Client: The target is the Phage-Barnase-EndoU-ColicinE5/D-RelE like nuclease 2 domain-containing protein from Gammaproteobacteria.

Target sequence: MLVNAAPLIKEAADQQTWIDLALPDLRTLSRELRSAAIEEVKRAEDAEGALKILSDHFGFVDESLLAVTILTPVGNVAILRDKLAHIVEKRPDSRERYVRHAIDTLTGPFEVWKVLYDNGGYRMAFINAYEAKNDMLVVVDVRNGHVLWNFMHAPARAMNKHRQGELLYKRYILEDKEKGSHLAALNI

Starting minibinder: SEEEKRERMIRFFAAVNRALLRRGLLALIGSVYEGKTPEELLADVEKRYGEEILAEAREIYRRL

Structure prediction before any mutation:
């Protein structure tokens, strides 16, 4: 099926992982490294309602607006109106419940990884972990020109597998020196 | 440097948006902050959402 039309795209072999970089295991991540809990959006009754929830939260303020931009620590990410429906089409997943987490993860991620494919393409995995009451991991996959592709919640074990490639950003410092305030940035 | 200023502004926006999202409010995305200085954005946030949200955003920023 894919042999002559387009080759099967696989992640490049031997990419550096979170283990190689001695980064924390998400399964046992300490609470002070987790983001504060965010309430889920109430699940919609159907895909049309779910799409409206996404459109509203991403700021599609009128029907003629086809794209919006979100600023992230690793550059701008485009959110395309016509790419939202596939995110919520599987109703048992009801991913619209996590739209706030997806936005929060894009703007203030725990880590961002550039994961290379063997054809020279890549994706970016924006990863965040939350406090226990709403303890879930949100992955935002950004493909081909920094376009939001998908987001989901998943167990920490599944999230660790996305932590490979080139580490573009981490929100934390592993050593004991990170004890002071960083409020100085508000003075710029 | 200009790059450091941009990074600080993005980090501040993340903190503001986190404070808003924790309250079930819509995040500031897209053209809302285009063409504005950090000072204009701080004033907009305080005027629209009050000092309580701005104070929380400052606390979140410190932890980011």
């Amino acid at each position: 099926m894919l042999v002559n039309a387009a080759p099967l795209i696989k992640e490049a072999a031997d990419q550096q992982t979170w283990i190689d970089l001695a980064l924390p295991d998400l399964r046992t991540l300490s609470r002070e490294l987790r983001s504060a809990a965010i309430e889920e959006v109430k699940r919609a009754e159907d895909a049309e309602g779910a799409l409206k929830i996404l459109s509203d939260h991403f700021g599609f303020v009128d029907e003629s607006l086809l794209a919006v931009t979100i600023l992230t620590p690793v550059g701008n990410v485009a959110i395309l109106r016509d790419k939202l429906a596939h995110i919520v089409e599987k109703r048992p997943d009801s991913r619209e419940r996590y739209v706030r987490h997806a936005i929060d993860t894009l703007t203030g991620p725990f880590e961002v990884w550039k994961v290379l494919y063997d054809n020279g393409g890549y994706r970016m995995a924006f990863i965040n972990a939350y406090e226990a009451k709403n303890d879930m991991l949100v992955v935002v996959d950004v493909r081909n020109g920094h376009v939001l592709w998908n987001f989901m919640h998943a167990p920490a074990r599944a999230m660790n597998k996305h932590r490979q490639g080139e580490l573009l950003y981490k929100r934390y410092i592993l050593e004991d020196k990170e004890k002071g305030s960083h409020l100085a940035a508000l003075n710029i | 440097s200009e790059e450091e200023k941009r990074e600080r502004m993005i980090r501040f926006f993340a903190a503001v948006n986190r404070a808003l999202l924790r309250r079930g409010l819509l995040a500031l995305i897209g053209s809302v902050y285009e063409g504005k200085t950090p000072e204009e954005l701080l004033a907009d946030v305080e005027k629209r959402y009050g000092e309580e949200i701005l104070a929380e955003a400052r606390e979140i920023y410190r932890r980011l």

Consultant: Every structure here, and every gain, loss or unchanged result, is a computed estimate rather than a measurement.

Client: The first trial is I29K. The binder's Ile29, in a loop, rests against the target's Phe58, Val68, Ile70 and Ile103. What happens to binding?

Consultant: Predicted binding decreases, so the starting design remains the baseline. The variant has no reliable placement on the target. Those partners are all hydrophobic, and burying a charged lysine among them is probably costly.

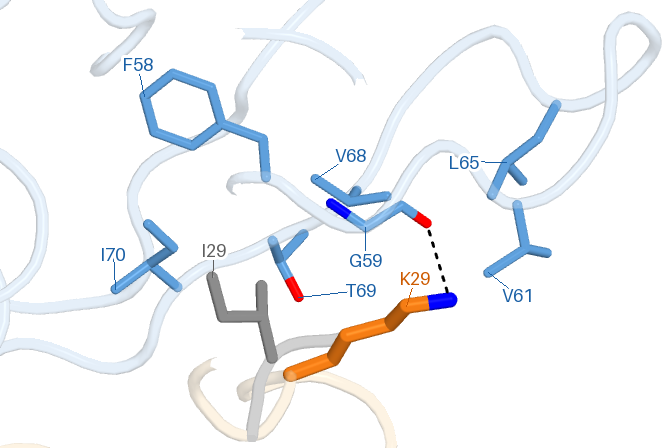
Mutation I29K near the target's Phe58, Val68 and Ile70, with the old side chain gray, the new one orange and target residues blue. Here and below, any dashes link polar atoms that lie close in one sampled model; only those that persist from model to model count as bonds in the text.

Client: Leu26, in the same binder loop, lies against the target's His57. Would you keep the L26I variant or drop it?

Consultant: Drop it; modelled binding suffers, and the docking is again uncertain. Isoleucine is just as greasy as leucine but branches nearer the backbone, so shape may matter here.

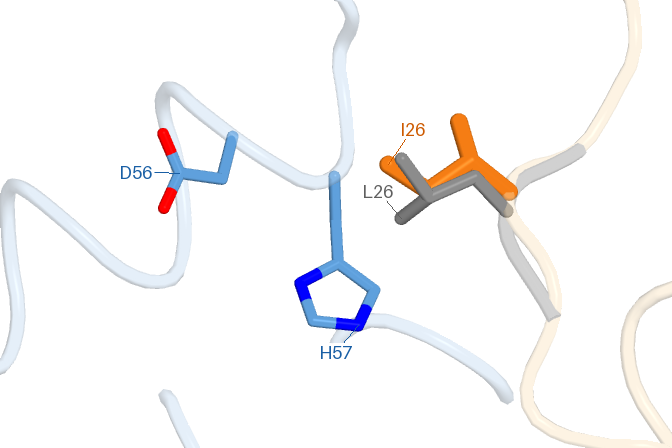
Mutation L26I beside the target's Asp56 and His57.

Client: Ile10, in the binder's first helix, touches the target's Leu71 and Pro73, while Gly30 in the loop makes a backbone hydrogen bond with target Thr69. Would I10V with G30S disrupt binding?

Consultant: No, the pair is predicted to enhance it and becomes the baseline. Val10 meets Thr72 and Pro73. Ser30 keeps the Thr69 bond, nestles against Ile70 and Leu71, and hydrogen-bonds to the Leu71 backbone. The binder's Ser31 also pairs with the Thr69 backbone, though its Tyr33 lets go of Leu71 and its Ile29 of Ile103. A better fit along this target strand may explain the gain, but neither mutation can be credited alone.

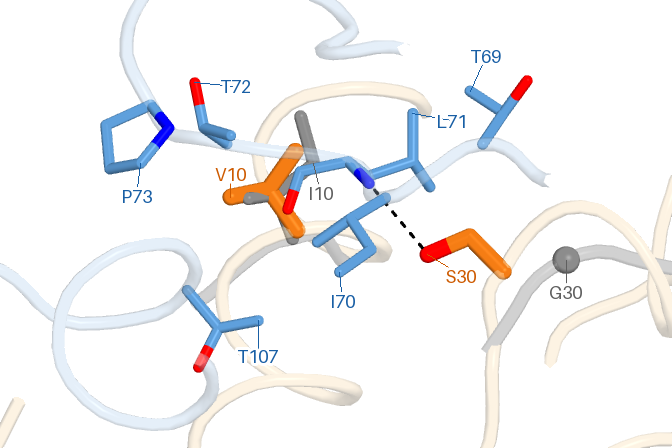
Mutations I10V and G30S with the target stretch from Thr69 to Pro73.

Client: Suppose I introduce I53V, in the binder's third helix, where Ile53 has no lasting contact with the target. How does binding respond?

Consultant: Computed binding increases, and this is the new baseline. Val53 stays clear of the target too. The binder's Ser30 trades its backbone-to-backbone bond with Thr69 for another hydrogen bond to that backbone, and stops packing against Ile70 and Leu71. The contacts don't explain the gain.

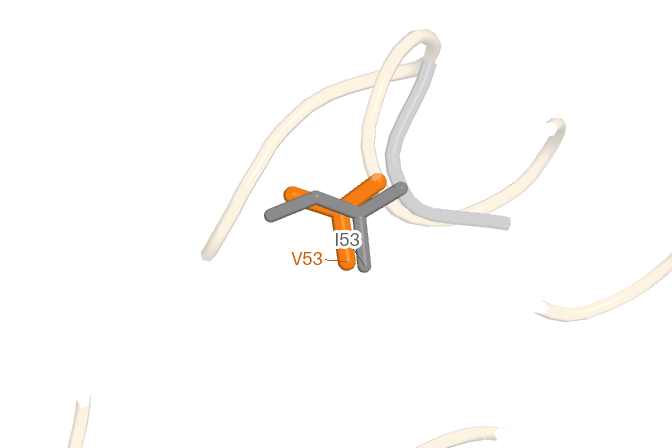
Mutation I53V, with no target residue near enough to be drawn.

Client: Next come L26I and S31E. The binder's Leu26 touches His57, and its Ser31 lies against Thr69, hydrogen-bonding to the backbone. Keep or drop?

Consultant: Drop them; predicted binding suffers badly. Ile26 still reaches His57, and Glu31 bonds to Thr69 and touches Val68, but the binder's Ile29 loses Phe58 and Val68. That loosened hydrophobic packing may be the cost. L26I was unfavorable alone, so the glutamate's share is unclear.

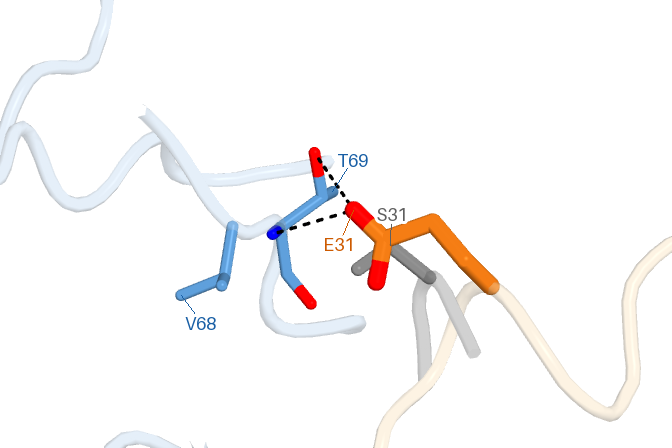
Mutation S31E next to the target's Val68 and Thr69.

Client: In the binder's loop, Ala27 touches the target's Ile103, and Ser30 hydrogen-bonds to the backbone of Thr69 and Leu71. Would A27L plus S30I disrupt binding?

Consultant: Yes, severely in the prediction, which finds no dependable binding arrangement. Both side chains grow, and position 30 loses its hydroxyl. Crowding or lost hydrogen bonding could be responsible.

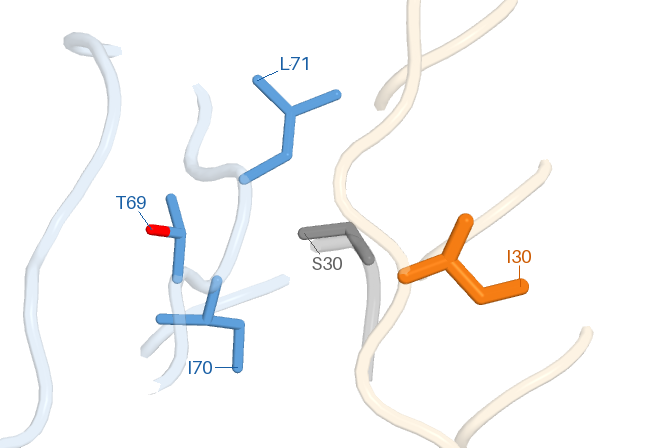
Mutation S30I alongside the target's Thr69, Ile70 and Leu71.

Client: What happens with R22K and K36R? Arg22, late in the binder's first helix, touches the target's Ala36. The binder's own Lys36, in a loop, makes no consistent contact.

Consultant: Binding is expected to increase, and both mutations join the baseline. Lys22 still touches Ala36, while Arg36 remains off the interface. Each swap preserves a positive charge, and the contacts offer no clear reason for the improvement.

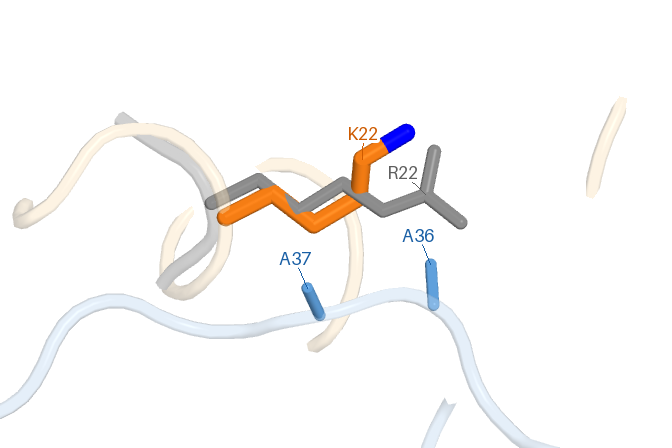
Mutation R22K near the target's Ala36 and Ala37.

Client: Would you keep F13I with L26R? Phe13, in the binder's first helix, only grazes the target's Leu71, and Leu26 sits against His57.

Consultant: No; modelled binding falls sharply. Ile13 brushes Leu71 and Thr107, and Arg26 stays on His57. However, the binder's Ile29 loses Ile70 and picks up Gly59, while its Ser30 and Ser31 each give up a hydrogen bond to the Thr69 backbone. The loop seems less well seated, though either mutation could be the cause.

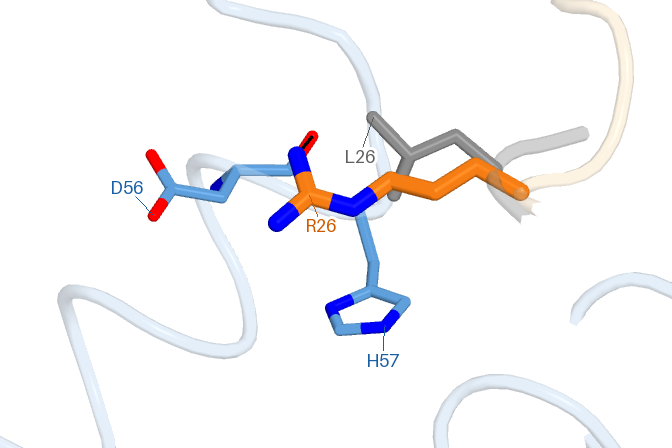
Mutation L26R beside the target's Asp56 and His57.

Client: Ala14, in the binder's first helix, rests on the target's Thr107, and Val32 in the loop just skims target Gly59. Would A14N and V32A disrupt binding?

Consultant: No, predicted binding looks about the same, and the baseline stands. Asn14 hydrogen-bonds to Asp104 and Thr107, while Ala32 makes no steady contact. Meanwhile the binder's Leu21 loses Ile103 and Asp104, and its Gly24 loses a backbone bond to Arg100. The gains and losses may simply cancel.

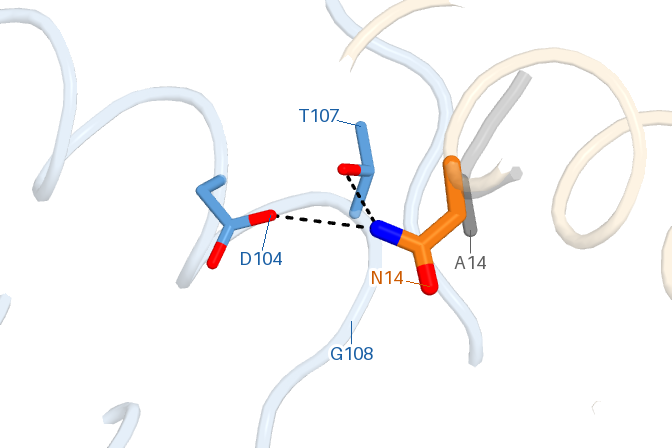
Mutation A14N with the target's Asp104, Thr107 and Gly108.

Client: Say I introduce K22L and A27D. The binder's Lys22 touches the target's Ala36, and its Ala27 now only brushes Ile103. What does binding do?

Consultant: It decreases steeply in the model, with no trustworthy pose. Aspartate puts a charge near hydrophobic Ile103, which is plausibly unfavorable, but the loss of the lysine may contribute too.

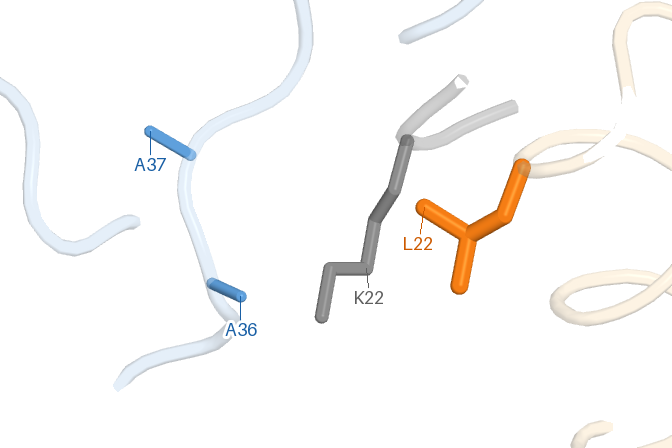
Mutation K22L near the target's Ala36 and Ala37.

Client: Arg18, in the binder's first helix, forms a salt bridge with the target's Asp104 and a hydrogen bond to the Gly108 backbone, although it sits near the like-charged Arg171. Leu26 touches His57. Keep or drop R18V with L26F?

Consultant: Drop them; computed binding is far weaker. The binder shifts position, Val18 hardly reaches Asp104, and Phe26 lies against Asp56 and His57. Valine can make neither of arginine's polar links, which probably outweighs any relief from repulsion, though the phenylalanine may share the blame.

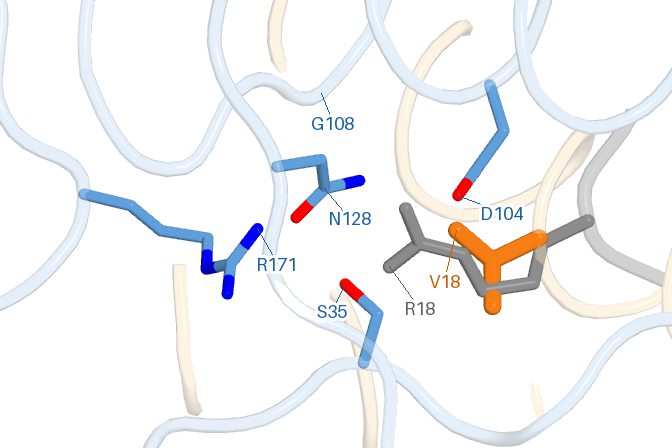
Mutation R18V among the target's Asp104, Gly108 and Arg171.

Client: Would R18Y with L26R disrupt binding? They replace the same binder residues, the arginine bridging to Asp104 and the leucine against His57.

Consultant: Yes, the predicted disruption is large. Tyr18 touches the target's Ser35, Ala36 and Ile188 and bonds to the Ala36 backbone, while Arg26 adds a hydrogen bond to His57. These new contacts apparently cannot make up for what is lost, including the salt bridge. Position 26 changes too, so the importance of Arg18 remains an inference.

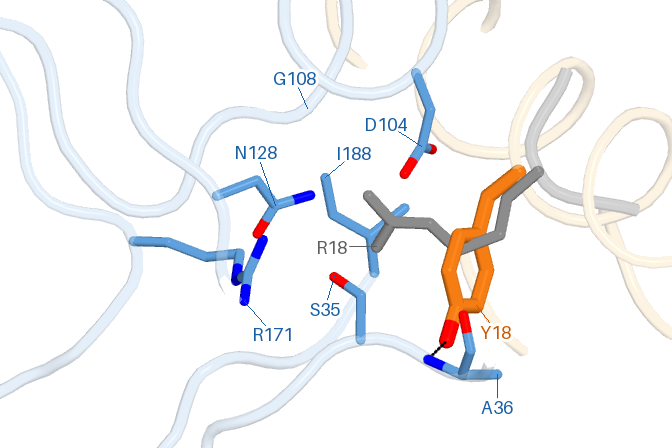
Mutation R18Y with the target's Ser35, Ala36, Asp104 and Ile188.

Client: Arg6, early in the binder's first helix, lightly touches the target's Leu71, Thr72 and Pro73. Ser30 bonds to the backbone of Thr69 and Leu71. What happens to binding with R6F and S30I?

Consultant: The prediction is a large decrease. Phe6 settles on Leu71, and Ile30 on Thr69 and Ile70, but the hydrogen bonds from position 30 disappear, as does the one from the binder's Gly24 to Arg100. Extra hydrophobic contact seems a poor substitute where the target offers polar backbone groups, although neither mutation is tested alone.

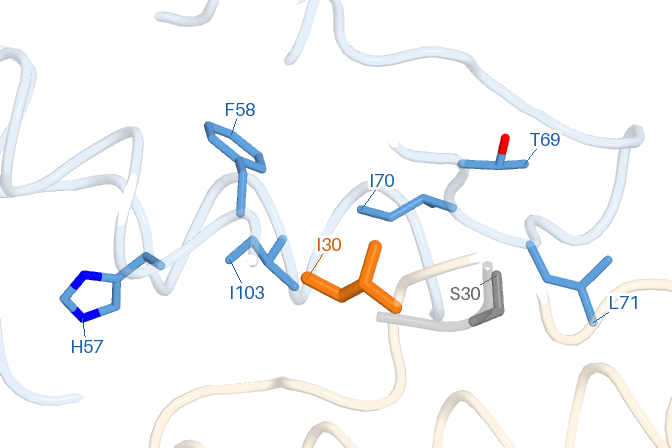
Mutation S30I against the target's Thr69, Ile70 and Leu71.

Client: The binder's Val10 packs against Leu71, Thr72 and Pro73, and its Ile29 against Phe58, Val68 and Ile70. Would you keep V10R with I29K?

Consultant: I'd drop them; expected binding is much poorer, and no convincing complex emerges. Both put long, charged side chains onto largely nonpolar surfaces. I29K already hurt by itself, so this says little about Arg10 separately.

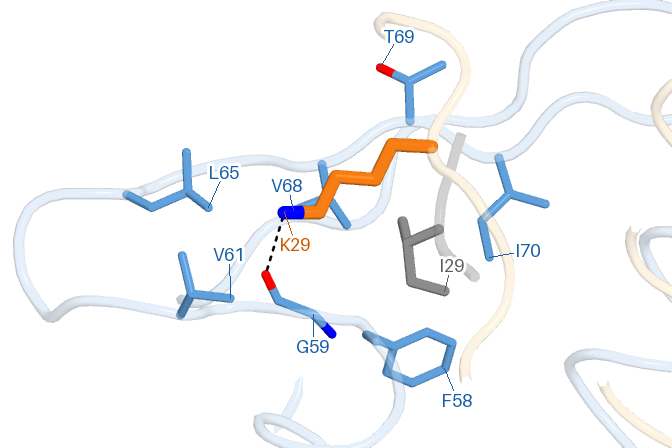
Mutation I29K near the target's Phe58, Val68 and Ile70.

Client: Would R6E alone disrupt binding? The binder's Arg6 has only that glancing contact with Leu71, Thr72 and Pro73.

Consultant: Yes, modelled binding is heavily disrupted. Glu6 has no stable contact, the binder's Val10 loses Pro73, and its Ser30 loses the bond to the Leu71 backbone. Reversing the charge may unsettle this edge of the interface, perhaps because glutamate cannot donate hydrogen bonds to backbone carbonyls. Even a lightly touching residue can matter.

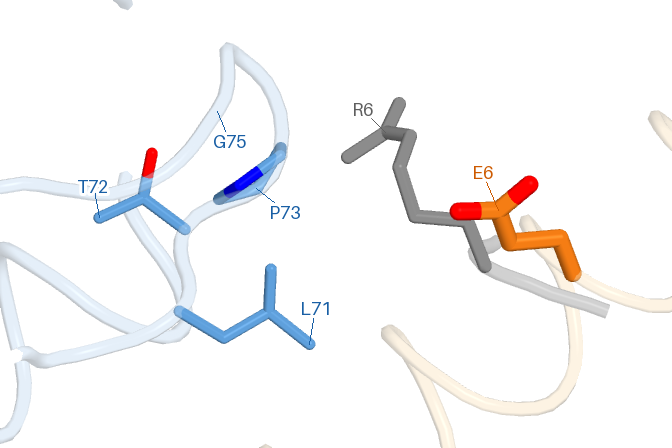
Mutation R6E beside the target's Leu71, Thr72 and Pro73.

Client: Suppose I introduce A14V, where the binder's Ala14 rests on the target's Thr107. What happens to binding?

Consultant: Predicted binding decreases. Val14 still touches Thr107 and the binder's Arg6 gains contacts with Leu71 and Pro73, but its Leu21 loses Ile103 and Asp104, as it did in the Asn14 variant. A larger residue may nudge the helix away, and valine has no hydrogen bonds to offer in return.

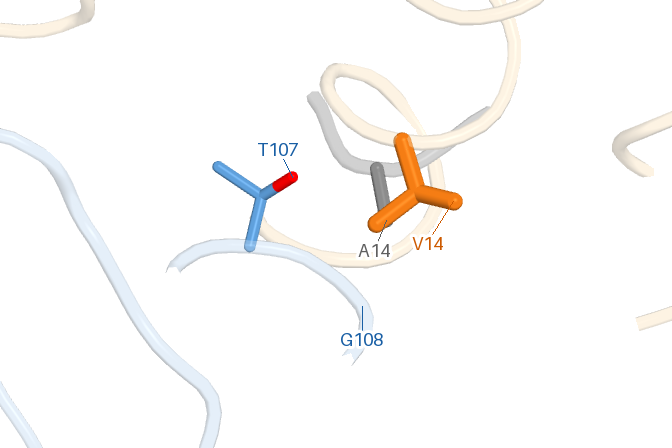
Mutation A14V next to the target's Thr107 and Gly108.

Client: Which design comes out best overall?

Consultant: The baseline carrying I10V, R22K, G30S, K36R and I53V. It is predicted to bind far better than the start, with a confidently modelled interface.

Final sequence: SEEEKRERMVRFFAAVNRALLKRGLLALISSVYEGRTPEELLADVEKRYGEEVLAEAREIYRRL

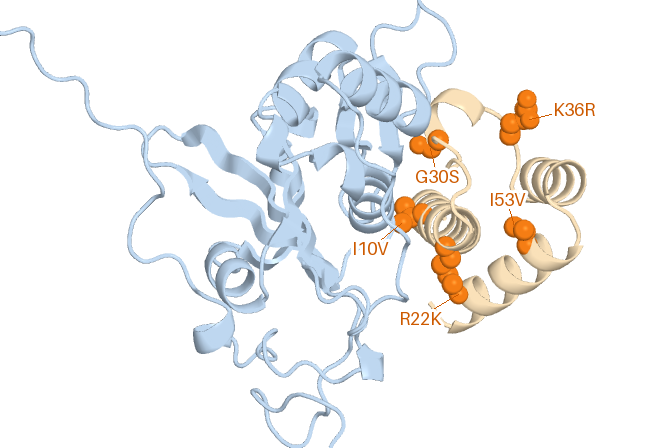
The whole final complex, with the target pale blue, the binder pale orange and side chains that differ from the start as orange spheres.

Client: So what does this target want from a binder?

Consultant: The predictions favor a loop fitted closely to the target's strand from Val68 to Leu71. Binder position 29 wants a hydrophobic side chain such as isoleucine against Phe58, Val68 and Ile70. Small serines at 30 and 31 supply hydrogen bonds to the strand's backbone. Leucine is preferred at 26, against His57, and alanine at 27, near Ile103.

Along the first helix, they favor arginine at 6, a compact valine at 10 against Leu71 through Pro73, and alanine at 14 against Thr107, where asparagine also appears tolerated. Arg18 pairs with Asp104 and the Gly108 backbone, Leu21 lies across Arg100, Ile103 and Asp104, and Lys22 meets Ala36. Just beyond, the Gly24 backbone bonds to Arg100.

The clearest things to avoid, each tested alone, are lysine at 29, glutamate at 6, isoleucine at 26 and valine at 14. Paired mutations also argue, less directly, against replacing Arg18 or putting bulk or charge at 27 and bulk at 30. In these predictions, new contacts seldom pay off when they come at the expense of the existing packing and hydrogen bonds.